Shaping a minibinder against an ArsR/SmtB transcription factor

The surface this binder covers takes in two strands, the loop joining them, and a neighboring loop flanked by helices. It belongs to an ArsR/SmtB family transcription factor from Wielerella bovis. Every structure and binding outcome here is a computer prediction, not a measurement.

Target sequence: MIILLIRQPENYVSGCLNCYICLVNNNQNKLQMLKTNLTDTQNTLEHTAQMLKAMSHPERLAILLELSRNEASLQELSQYTGLSPTQLSAHLTKMRQLGMVDYTRFMRIVQYRITSDIVRSVLKTLPQYPLERK

Starting binder, 83 residues: QSLSTEAAERITAILIAAGVDSSEELFARAEPLYAEFNRENGLPPDDDDEEDPDEPSPAEIAMRYVVEPWKEDKRRRRALRAQ

All mutations are in the binder. Each design is made from, and compared with, the incumbent, the best design so far.

Which direction does predicted binding move with p.Glu31Asn? Downward. Glu31, in the binder's second helix, only grazes target Phe106, and with the shorter, neutral asparagine no reliable bound pose emerges. So faint a contact does not explain the decline.

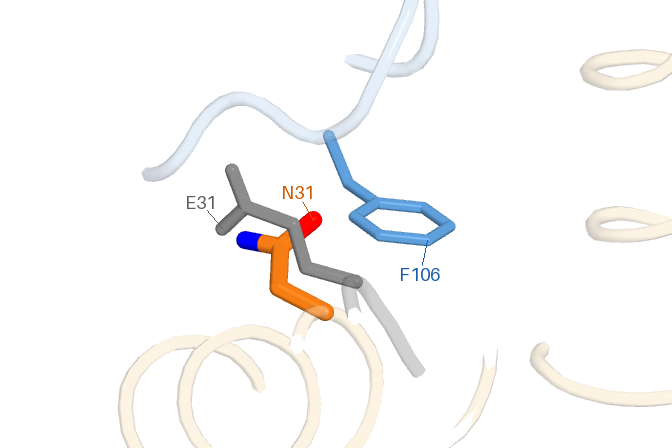
p.Glu31Asn near target Phe106, with the old side chain gray, the new one orange and target residues blue. These views use one predicted model apiece and draw its polar contacts as dashes; the text goes by what most predictions agree on, which may be fewer bonds.

Would the binder do better or worse after p.Tyr34Arg and p.Arg78Lys? Worse, by prediction, and its placement becomes uncertain. Binder Tyr34 rests against target Phe106 and Met107, while Arg78, in the third helix, hydrogen-bonds to the backbone of target Arg69. A charge may suit that greasy pair poorly, or lysine may miss the backbone.

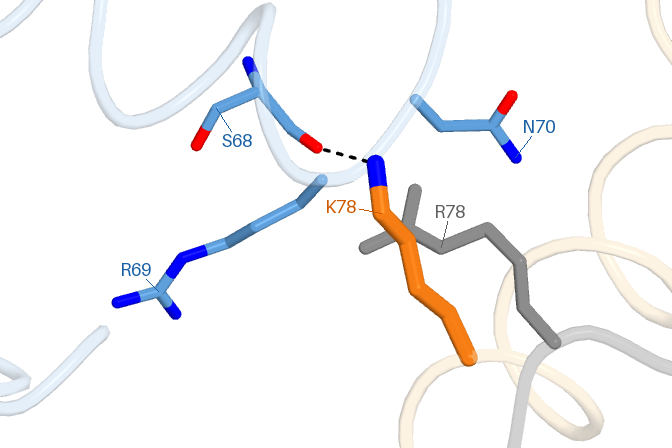
p.Arg78Lys with target Ser68, Arg69 and Asn70.

If we introduced p.Ala30Val, p.Glu31Asp and p.Arg78Glu, should we expect improvement? No, expect a decline, with no dependable pose. Valine adds bulk where binder Ala30 meets target Phe106, aspartate shortens its neighbor, and glutamate cannot donate the hydrogen bond that binder Arg78 supplies. Any of these could matter.

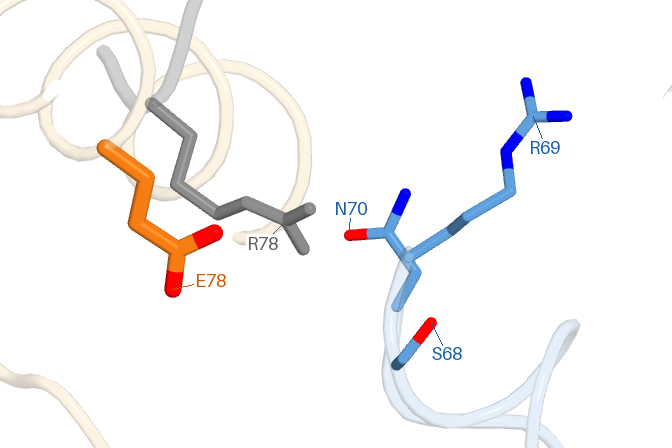
p.Arg78Glu with target Ser68, Arg69 and Asn70.

Might a design with p.Phe27Gln, p.Trp70Tyr and p.Lys71Arg bind more poorly? Yes, poorer binding is expected, and the pose is unresolved. Binder Phe27 lies across target Thr104, Arg105, Phe106 and Gln111, whereas Trp70 just brushes target Glu71. Binder Lys71 forms a salt bridge with target Glu76 and hydrogen-bonds to Asn70, Gln111 and the Glu71 backbone. Losing the phenyl ring or crowding that polar network could each be costly.

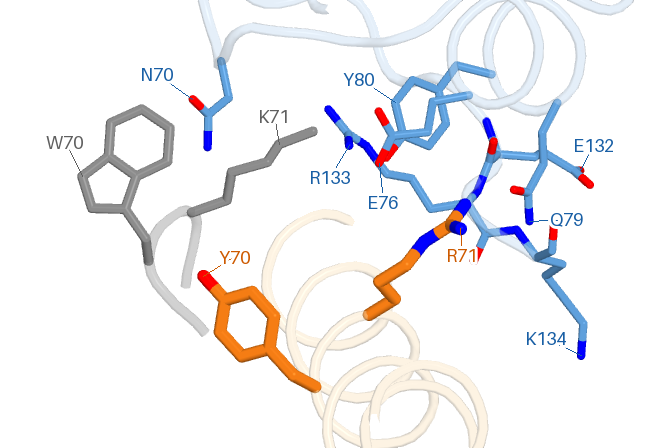
p.Lys71Arg and p.Trp70Tyr laid onto the earlier pose, with target residues including Asn70 and Glu76.

Do p.Glu24Asp and p.Lys74Arg strengthen the binder's hold? No, predicted binding weakens, leaving no trustworthy pose. Binder Glu24 pairs with target Arg113, and binder Lys74 pairs with target Glu71 while hydrogen-bonding to Asn70. Both charges are preserved, so reach and shape may matter too.

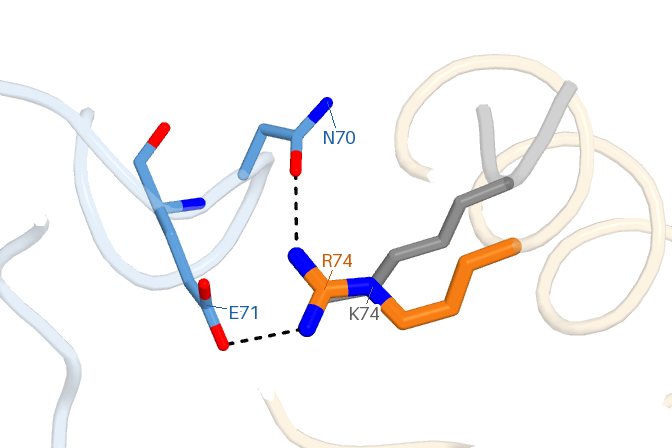
p.Lys74Arg with target Asn70 and Glu71.

Which way does predicted binding go with p.Tyr34His? Downward, with the binder's position in doubt. Histidine is smaller and more polar than tyrosine. Like the earlier arginine, it is plausibly a poorer partner for target Phe106 and Met107.

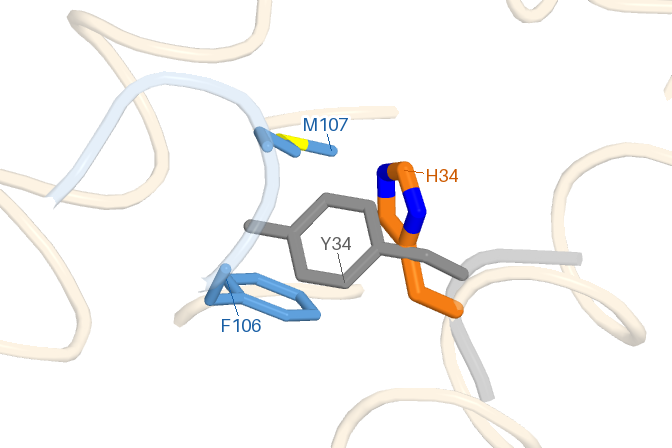
p.Tyr34His with target Phe106 and Met107.

Would binding be better or worse after p.Ser23Asp and p.Glu24Arg? Worse, the prediction says, and no convincing pose forms. Binder Ser23 hydrogen-bonds to target Glu71 and Thr104. Aspartate there would face an acid, while arginine at 24 would face target Arg113, so repulsion is a likely cause.

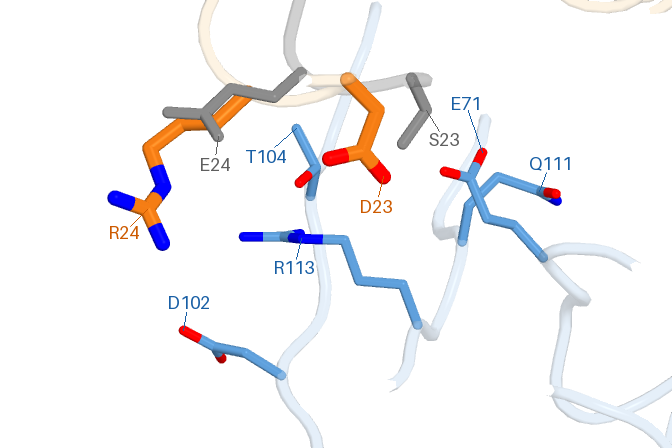
p.Ser23Asp and p.Glu24Arg with target residues including Glu71, Thr104 and Arg113.

If we introduced p.Ala59Lys, should the binder improve? Yes, improvement is expected. In the binder's third helix, Ala59 touches only target Met107; lysine reaches Phe106 too, probably using its long hydrocarbon stem. The pose also shifts. Binder Phe27 trades target Arg105 and Gln111 for Ile109, binder Glu60 meets target Met107, binder Pro53 gains a backbone hydrogen bond to target Arg108, and binder Ala30 leaves target Phe106. The benefit may lie in this wider reseating, and the design becomes the incumbent.

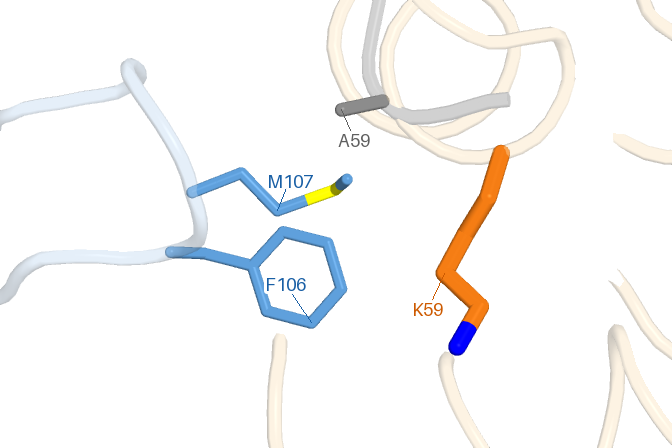
p.Ala59Lys with target Phe106 and Met107, the old binder laid onto the new pose.

Might p.Ile16Val, p.Ser22Thr and p.Val67Leu together bind more poorly? No, they are predicted to bind better, and all three carry forward. Binder position 16 has no steady target contact, Thr22 adds a light touch on target Arg113, and Leu67 leans on target Gln111 as valine did. Binder Lys71 regains its hydrogen bond to the target Glu71 backbone, while binder Lys74 loses one to target Asn70. Leucine may fit more snugly, but its share cannot be separated.

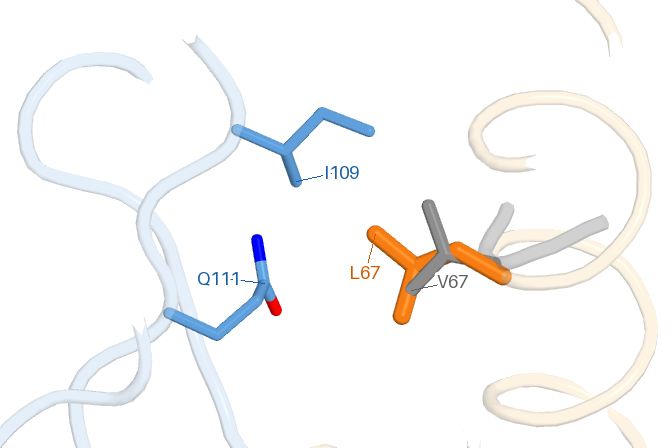
p.Val67Leu with target Ile109 and Gln111.

Do p.Ser23Lys, p.Glu24Asp and p.Leu67Gln tighten the grip? No, predicted binding is far weaker, without a credible pose. Lysine could complement target Glu71, yet may be too long for the spot where serine hydrogen-bonds. Aspartate shortens the reach to target Arg113, and glutamine makes the contact with target Gln111 polar.

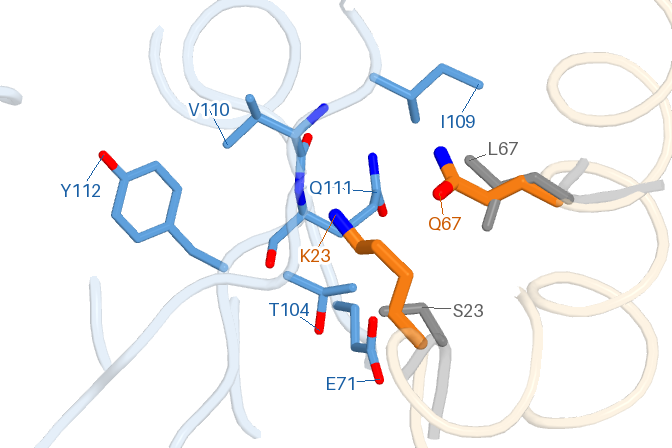
p.Ser23Lys and p.Leu67Gln laid onto the earlier pose, with target residues including Glu71, Thr104 and Gln111.

Where does p.Phe27Leu take predicted binding? Downward. In the incumbent, Phe27 spans target Thr104, Phe106 and Ile109, but leucine keeps only Phe106. Being hydrophobic seems insufficient here, since it apparently takes a broad ring to cover both strands.

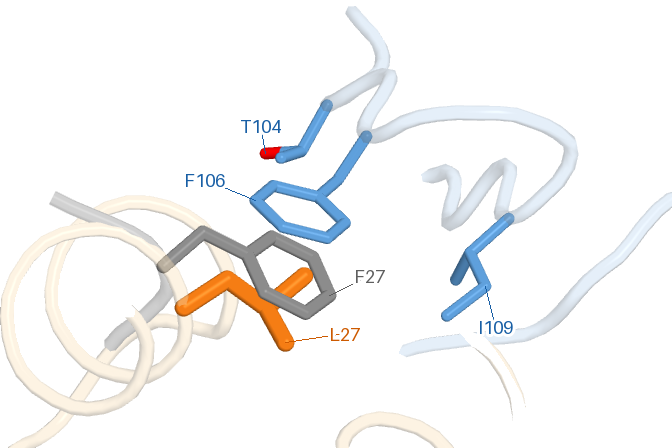
p.Phe27Leu with target Thr104, Phe106 and Ile109.

Would the binder fare better or worse after p.Glu24Val, p.Glu31Gln and p.Glu68Asp? Far worse in the prediction, which settles on no firm pose. Valine cannot form the salt bridge with target Arg113, a plausible cause. However, binder Glu31 now lies against target Phe106 and Glu68 sits near the like-charged target Glu76, so those changes may contribute.

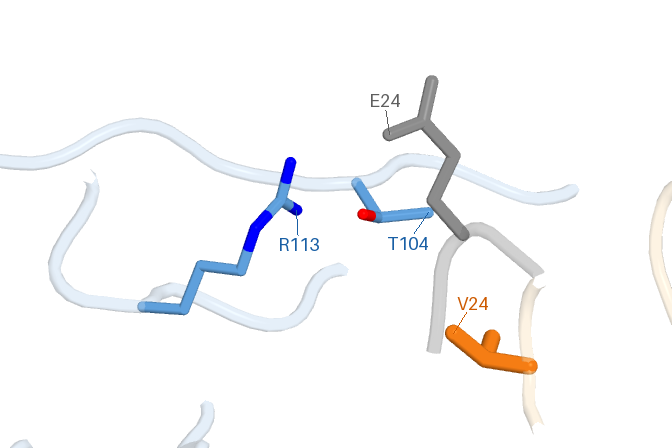
p.Glu24Val laid onto the earlier pose, with target Thr104 and Arg113.

If we introduced p.Lys71Thr and p.Lys74Tyr, should we expect a gain? No, expect a steep decline and an uncertain pose. These binder lysines form salt bridges with target Glu76 and Glu71, respectively. Removing both charges probably leaves that acidic patch poorly matched.

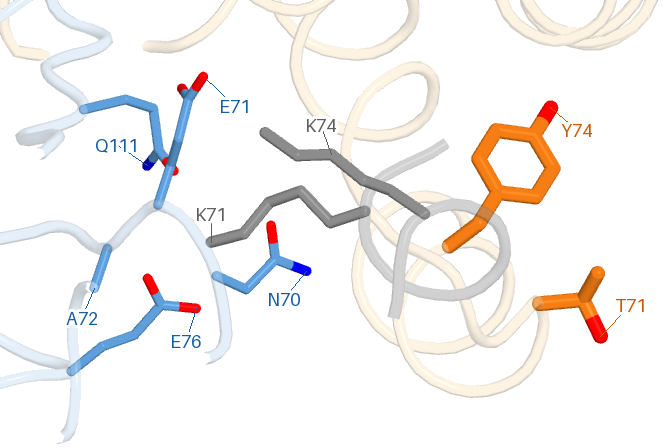
p.Lys71Thr and p.Lys74Tyr laid onto the earlier pose, with target residues including Asn70, Glu71 and Glu76.

Might p.Glu55Lys with p.Glu68Arg bind more poorly? No, predicted binding is similar, and the incumbent stays. Binder loop position 55 skims target Arg108 with either charge. Arginine at 68 removes the like-charge pairing with target Glu76 but finds no lasting partner, which suggests both positions are peripheral.

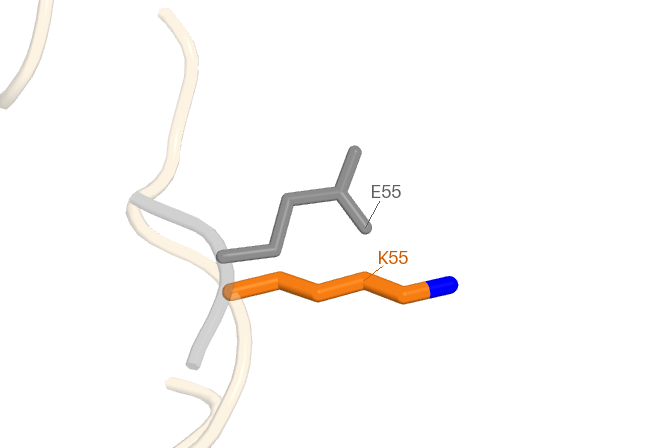
p.Glu55Lys, with no target residue close enough to draw.

Do p.Glu24Gln and p.Leu67Phe strengthen the hold? No, predicted binding falls sharply. Glutamine still touches target Thr104, but offers Arg113 a hydrogen bond in place of a salt bridge. Phenylalanine reaches target Ile109 as well as Gln111, yet binder Ser23 loses its bond to target Thr104 and binder Lys59 leaves target Phe106. The lost charge, the added bulk or both may be responsible.

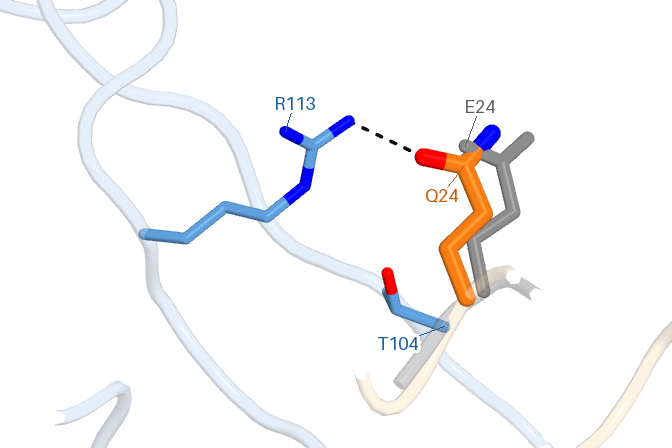
p.Glu24Gln with target Thr104 and Arg113.

Which direction does predicted binding move with p.Glu55Lys and p.Lys71Thr? Downward. Binder Lys55 gains a backbone hydrogen bond to target Arg108, but Thr71 keeps only its backbone bond to target Asn70, giving up Glu71, Glu76 and Gln111. The salt bridge from binder Lys74 also goes. Since p.Glu55Lys was tolerated in another pairing, the short, uncharged threonine is the likelier cause.

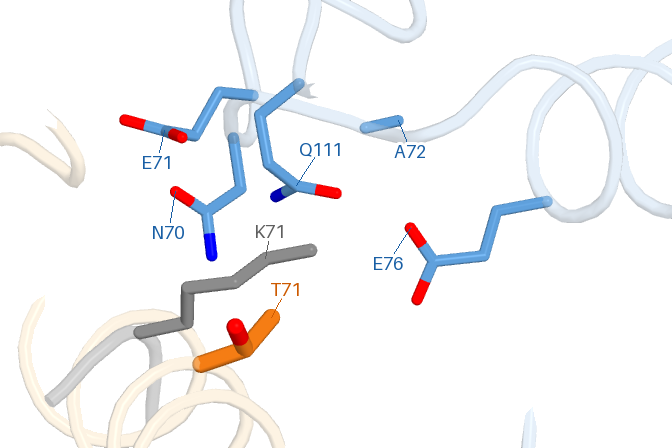
p.Lys71Thr with target residues including Asn70, Glu71, Glu76 and Gln111.

Would binding be better or worse after p.Ala62Val and p.Pro69Glu? Better, as predicted, and both are kept. Neither position makes steady contact with the target, before or after. Binder Arg78 settles against target Arg69, while binder Lys74 loses its salt bridge, so the contacts offer no clear explanation. Replacing proline may steady the third helix, and valine may improve internal packing.

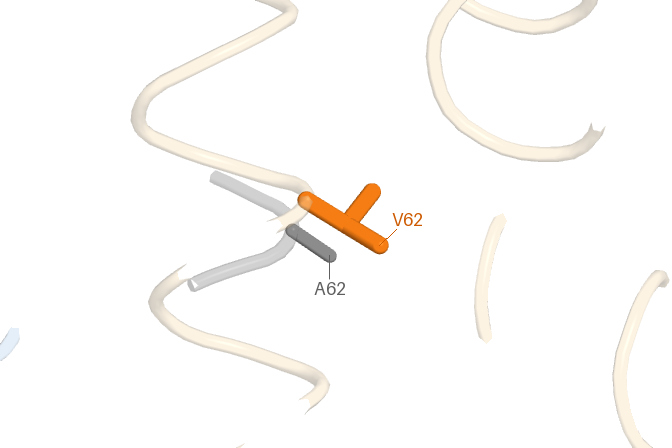
p.Ala62Val, with no target residue close enough to draw.

This last design is the best overall, with a confidently modelled interface and far better predicted binding than the start. It carries p.Ile16Val, p.Ser22Thr, p.Ala59Lys, p.Ala62Val, p.Val67Leu and p.Pro69Glu.

Final binder: QSLSTEAAERITAILVAAGVDTSEELFARAEPLYAEFNRENGLPPDDDDEEDPDEPSPKEIVMRYVLEEWKEDKRRRRALRAQ

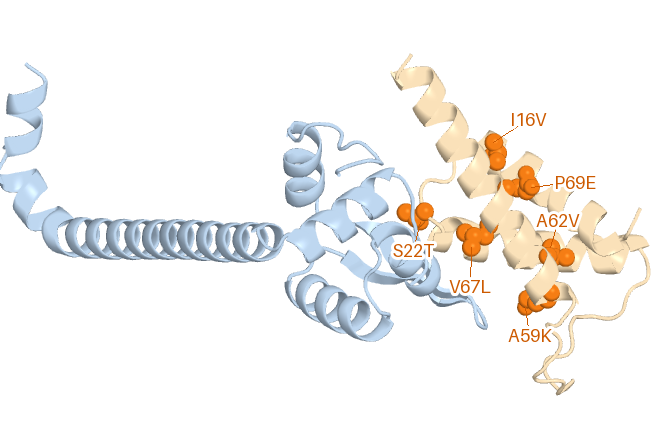
The final complex, with the target pale blue, the binder pale orange and side chains that differ from the start as orange spheres.

On the target's strands and connecting loop, the predictions favor broad nonpolar cover: an aromatic ring at binder position 27 across target Thr104, Phe106 and Ile109, a long side chain such as lysine at 59 against target Met107, and a medium aliphatic one at 67 against target Gln111. Binder Met63 adds contact with target Phe106, and binder Glu60 pairs with target Arg108.

Around that cover, they favor precisely placed polar groups, though this evidence comes from combined mutations. These are a small hydroxyl at binder position 23 for target Glu71 and Thr104, a full-length glutamate at 24 for target Arg113, lysine at 71 for target Asn70, Glu76 and Gln111, and arginine at 78 for the target Arg69 backbone. They disfavor shrinking binder Phe27, shortening or neutralizing Glu24 or Lys71, putting a charge at 23 and, in the starting pose at least, replacing Glu31 or Tyr34.